# Shaping a minibinder for a RidA family protein

The starting design is an 85-residue minibinder that lays its beta strands across a helix and a neighbouring loop of its target, a bacterial RidA family protein.

Target sequence: MQLVLLSIETGRSLLVSGTTATHRETLIGGLIHITNALLIDKIEGAIQSLGGRIEDVVRTRIYIADPEIWEPVTRAHGQRFRHIRPTNTLVRAGLIGEGYLVEIEAEALALETPD

Starting binder: MLEVEVNGVEQTTTVLQDDDDLNIVRLDNGYLAAALIDDDLDIVHVRLAPDNPGGEGSARERATREDRTAVLTDPDGNRVTVRVV

Co-folded model of the target and the binder:
Amino acid sequence: MQLVLLSIETGRSLLVSGTTATHRETLIGGLIHITNALLIDKIEGAIQSLGGRIEDVVRTRIYIADPEIWEPVTRAHGQRFRHIRPTNTLVRAGLIGEGYLVEIEAEALALETPD
Amino acid sequence: MLEVEVNGVEQTTTVLQDDDDLNIVRLDNGYLAAALIDDDLDIVHVRLAPDNPGGEGSARERATREDRTAVLTDPDGNRVTVRVV
Repeated sequence: MQLVLLSIETGRSLLVSGTTATHRETLIGGLIHITNALLIDKIEGAIQSLGGRIEDVVRTRIYIADPEIWEPVTRAHGQRFRHIRPTNTLVRAGLIGEGYLVEIEAEALALETPD
Repeated sequence: MLEVEVNGVEQTTTVLQDDDDLNIVRLDNGYLAAALIDDDLDIVHVRLAPDNPGGEGSARERATREDRTAVLTDPDGNRVTVRVV
């Protein structure tokens, strides 16, 4: 998991990414969905560790190794982000590392909190 | 690897994924139990979801994080215990 914190005077830009290995001789929709739900839980945890909230997310990018998994991946994303409505990009990409099927990066913009 | 109990009764599971950090089993009742674990084999995140092709109806349960065990409530109100072994 990669974490980046950028601090600015009027707010903080929180950049996180995460991936999980889904070793896939069988692309089962339920398996892909629960794996992506957990991946988004991991992203939320990373944002929280940087002082943000998942509601602060303004952009997500989803990289998938296999276009056939697009539907369960986007469903997991939609279930978590439907009320937050970040901008989102979904692309097919070769992921580095054997067995990785999905990587998500997220950018959140956290408001400055007074002391 | 995960062991699962429902209302205190150990369940037969089918292992779908057993990696360094991501573990997923299927229960006989049609649910998937999935956990992210850390290097100490402690559960970091856990979910229950129905095993269906669309992945619809995923439920997130907040687990009590205590070593290698998490306790959740499924949508039917059953107490589900997930343990890393």

Binder residues L16, I24, L32 and A34 cover a hydrophobic patch around the target's L31 and I34. Further along the helix, the binder's R47 forms a salt bridge with target D41, and its R60 pairs with target D41 and E44. All structures and binding outcomes here are computed, not measured.

What happens to binding when the binder carries L22->E? It is predicted to improve. On the third strand, leucine rests against target A21 and T35, whereas glutamate hydrogen-bonds to target T22 and leans on L38. A polar tip on a short hydrocarbon stem may suit this junction of loop and helix. This design becomes the current lead.

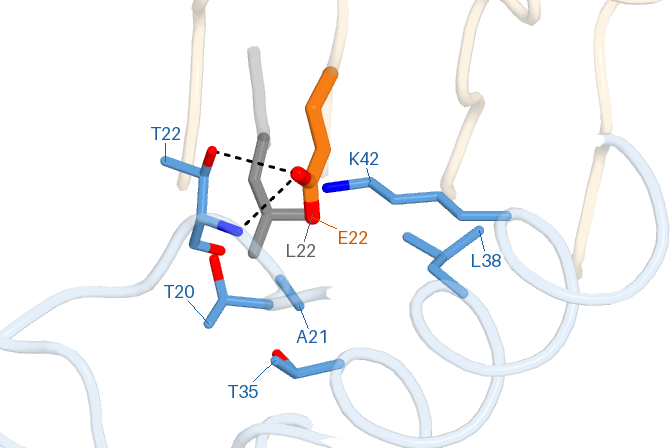
L22->E near target A21, T22, T35 and L38, with the old side chain gray, the new one orange and target residues blue. Only one of the repeated predictions is pictured each time, with dashes for its possible hydrogen bonds; a bond that most other predictions lack is treated as absent in the text.

Does S58->T + R60->Y hurt binding? Yes, predicted binding suffers badly. Binder loop position 58 gives up a faint contact with target H33, and tyrosine on the sixth strand cannot replace the salt bridges to target D41 and E44. The binder also shifts. The lost charge is the likelier cause, though this pair alone cannot show it.

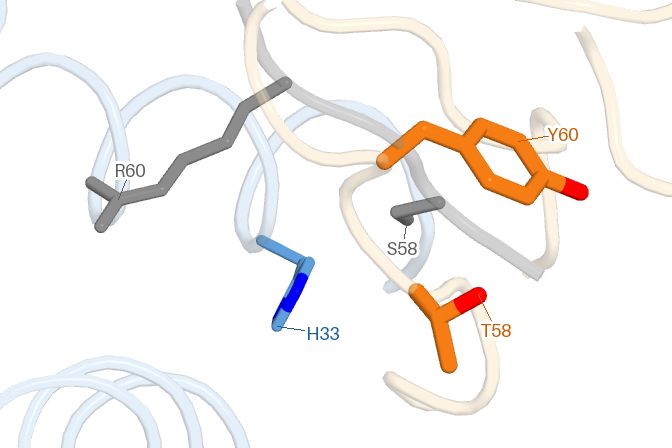
S58->T + R60->Y beside target H33, with the old binder overlaid on the new pose.

Is R60->Y alone good or bad for binding? Very bad, in the model. Both salt bridges vanish again, and the ring finds no lasting partner. A new bridge from binder D21 to target K42 does not compensate, which suggests that the target's acidic pair needs a positive charge opposite it.

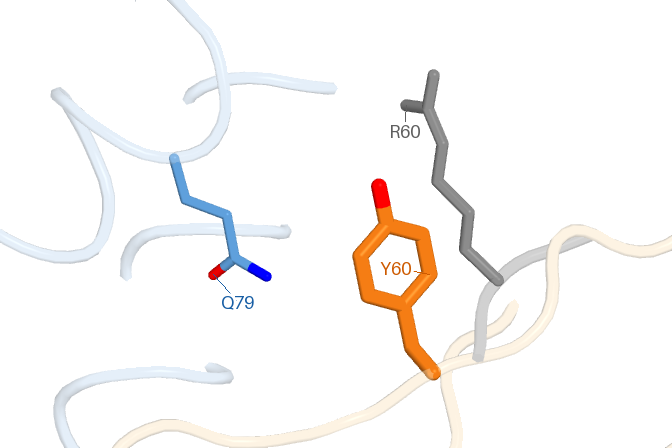
R60->Y beside target Q79, with the old binder overlaid on the new pose.

What would you anticipate from L16->F + R60->F? A steep decline is predicted. Binder L16, on the second strand, sits against target L31, but neither phenylalanine keeps a stable contact, and the binder moves. Losing the arginine's salt bridges could be explanation enough, so the effect of L16->F stays unclear.

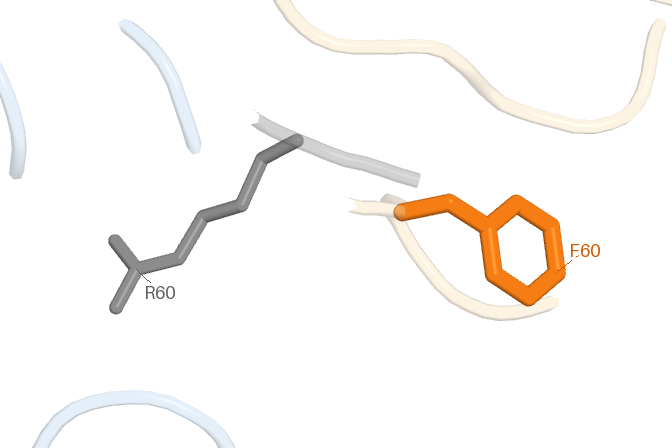
R60->F, with the old binder overlaid on the new pose and no target residue near enough to draw.

How does binding respond to D38->N + D51->R? It is predicted to deteriorate sharply. In the current lead, D38 on the fourth strand grazes target G45, and loop residue D51 hydrogen-bonds to the backbone of target G30. After the swaps, which make the binder more positive, it cannot be placed reliably, so there are no new contacts to interpret.

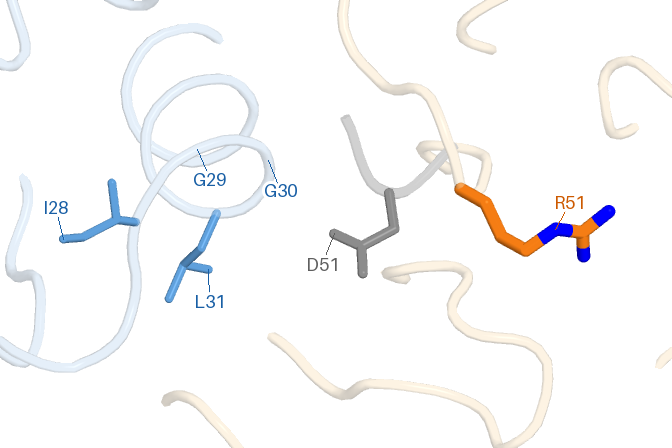
D51->R near target I28, G29, G30 and L31.

Would A34->L + R47->Q cost any binding? Yes, a great deal is the prediction. Binder A34, on the fourth strand, meets target I34. Binder R47, on the fifth, lies along target I34, A37 and L38 and pairs with D41. Leucine may crowd the helix, while glutamine lacks arginine's reach and charge, but the new complex is too uncertain to test either idea.

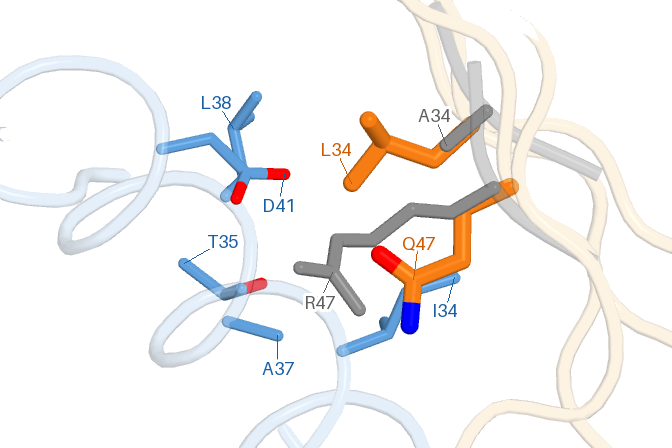
A34->L + R47->Q facing target I34, A37, L38 and D41.

Good or bad for binding: P53->D + R60->Q? Bad, by the computed result. The binder's loop proline rests on target G29, while aspartate only brushes G29 and R75. Glutamine at binder position 60 loses the bridges to target D41 and E44, so polarity without charge seems a poor substitute there.

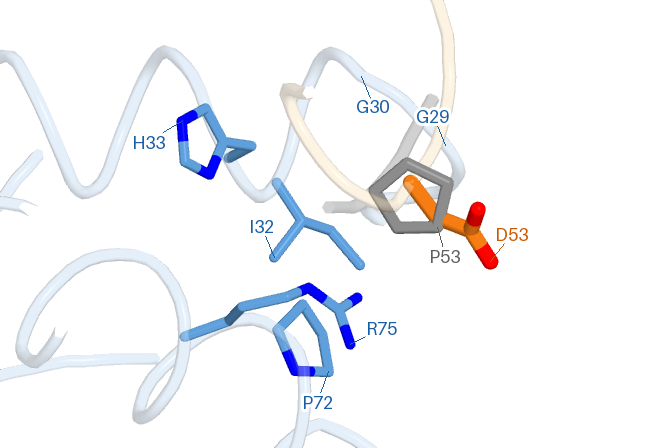
P53->D near target G29, G30, H33 and R75.

If you tried L32->Q + H45->Y, what would you expect? The model gives an improvement. On the fifth strand, histidine touches only target D41, while the larger tyrosine ring spreads over D41, K42 and G45. Glutamine on the fourth strand loosens leucine's hold on target G30, L31 and I34. The tyrosine plausibly outweighs that loss, though neither swap is tested alone. Both enter the current lead.

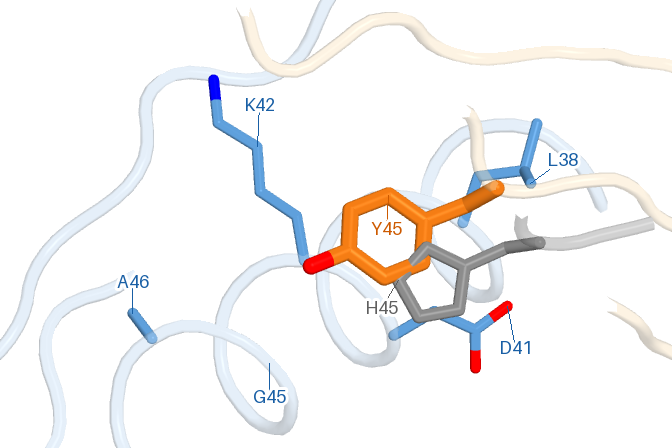
H45->Y against target L38, D41, K42 and G45.

What happens when the binder carries E22->I + Q32->L? Predicted binding improves. In the current lead, E22 has already lost its hydrogen bond and simply rests on target T35. Isoleucine offers a nonpolar surface to target A21 and L38, and the restored leucine meets target I34. Binder Q17 and D19 also engage the target loop around T22. Better hydrophobic packing may explain the gain, and both swaps carry forward.

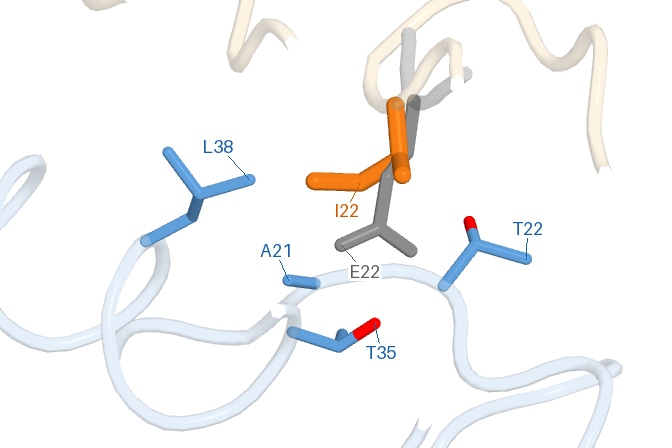
E22->I among target A21, T22, T35 and L38.

Does I22->V + I24->M harm binding? No, it is predicted to help. Both sit on the third strand. The smaller valine trades target L38 for T22 while keeping A21, and flexible methionine reaches target I34 as well as the L31 that isoleucine covers. Binder L36 now touches target A21 too. The shapes seem to fit better together, and this becomes the current lead.

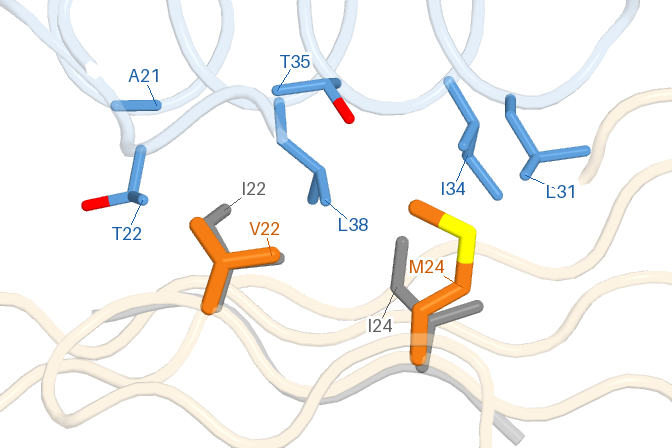
I22->V + I24->M beside target A21, T22, L31 and I34.

Is L32->F + A35->V good or bad? Very bad for modelled binding. Phenylalanine keeps target L31 and I34 but loses G30, while binder position 35, on the same strand, only skims target L38 either way. Binder A34 and R47 both lose touch with target I34. Added bulk may disturb the fit, although contacts also form elsewhere and the size of the drop is not well explained.

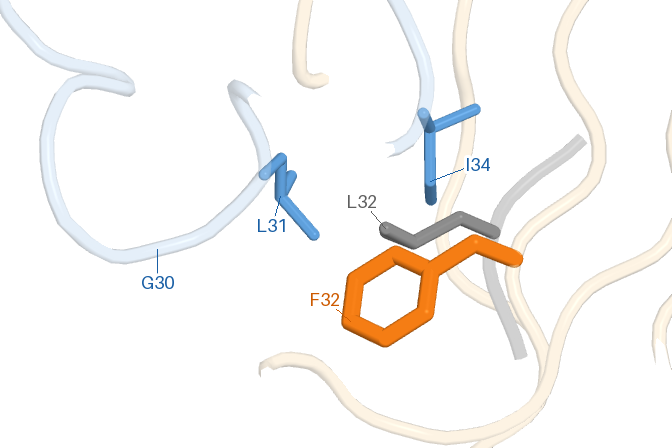
L32->F beside target G30, L31 and I34.

What would you anticipate from L16->Y + D51->P? A large decline in predicted binding. Tyrosine leaves target L31 for H23, E25 and T26, and proline loses aspartate's hydrogen bond to the backbone of target G30. Binder Q17 and D19 also give up contacts with the target loop. Either swap could be responsible.

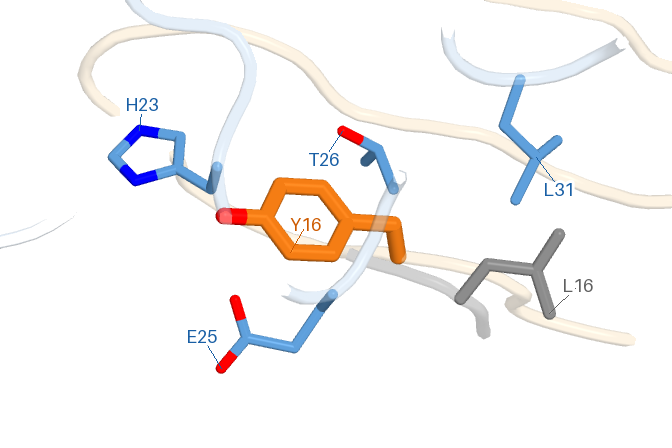
L16->Y near target H23, E25, T26 and L31.

Where does Q17->M + L32->Q take binding? Far downward, in the prediction. Binder Q17, on the second strand, hydrogen-bonds to the backbone of target T22 and lies against R24, whereas methionine merely grazes target T35. Binder D19 and D21 lose polar links to that loop, and position 32 again loosens on the hydrophobic patch. Since L32->Q appears in an earlier gain, suspicion leans toward the methionine, without proof.

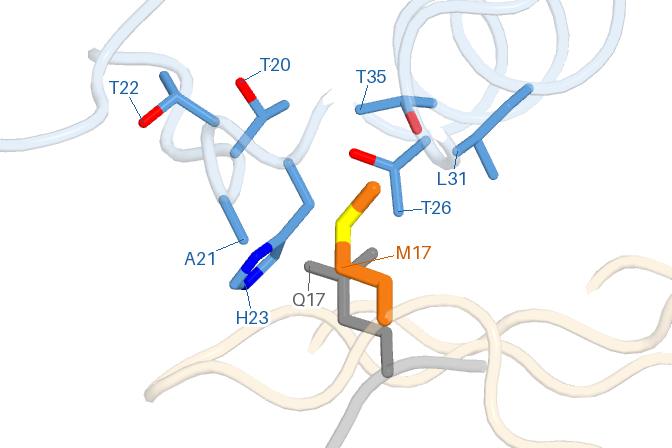
Q17->M near target A21, T22, H23 and T35.

Would D21->T + R26->D hurt? Yes, computed binding falls heavily. Binder loop residue D21 hydrogen-bonds to both the backbone and side chain of target T22, while threonine only brushes target K42. On the third strand, position 26 loses a marginal contact with target L31. Binder Q17 lets go of the target loop too, suggesting that these polar contacts support one another.

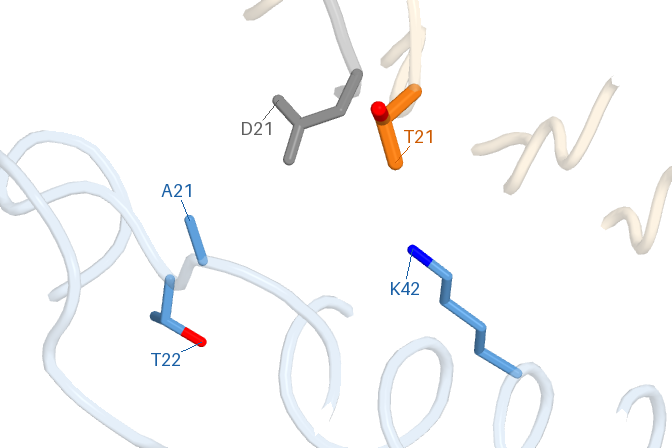
D21->T near target A21, T22 and K42.

Good or bad for binding: R26->I + G54->A? Very bad, the model says. Isoleucine loses arginine's light touch on target L31, while alanine keeps the binder loop's backbone hydrogen bond to target Q79. The binder shifts, shedding contacts with target A21, K42 and S49. The loop may need glycine's flexibility, but the local contacts do not explain the result.

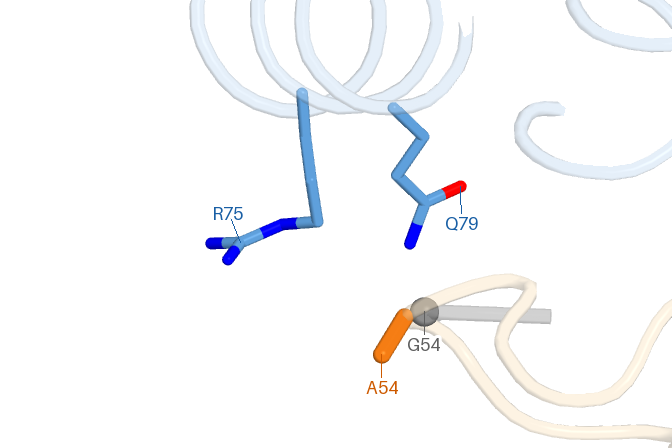
G54->A beside target R75 and Q79.

If you tried Q17->N + N52->D, what would you expect? A decline is predicted. Asparagine is one carbon shorter than glutamine and seems to fall short of target T22 and R24, keeping only glancing contact. Binder loop position 52 also loses its backbone hydrogen bond to target G30. Either loss could matter.

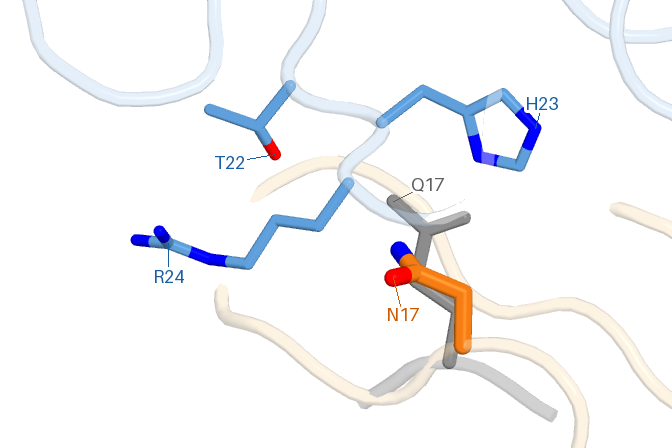
Q17->N beside target T22, H23 and R24.

The best design overall is the one reached with I22->V + I24->M, which differs from the start by L22->V + I24->M + H45->Y. It is predicted to bind far better than the starting design, and its interface is modelled with confidence.

Final binder: MLEVEVNGVEQTTTVLQDDDDVNMVRLDNGYLAAALIDDDLDIVYVRLAPDNPGGEGSARERATREDRTAVLTDPDGNRVTVRVV

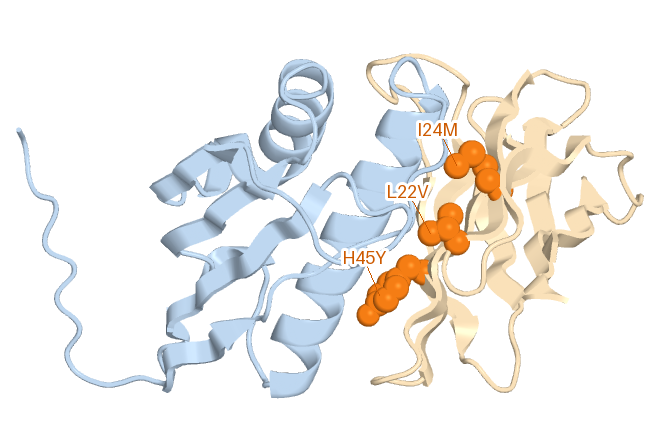
The whole final complex, with the target pale blue, the binder pale orange and the side chains changed from the start as orange spheres.

The predictions favor a binder that covers the target's L31 and I34 with aliphatic or similarly nonpolar side chains, here L16, M24, L32 and a small A34, while binder V22 and L36 meet target A21. They favor arginines at binder positions 47 and 60 opposite the acidic patch of target D41 and E44, with the firmest evidence for R60, and a broad tyrosine at 45 against the helix. Hydrogen bonds secure the edges: binder Q17 and D21 hold target T22, and binder D51 and N52 hold target G30.

The predictions argue most clearly against an uncharged residue at binder position 60. Aromatic rings at 16 or 32, extra bulk at 34 or 54, and swaps that break the edge hydrogen bonds also look best avoided, though those warnings all come from paired swaps.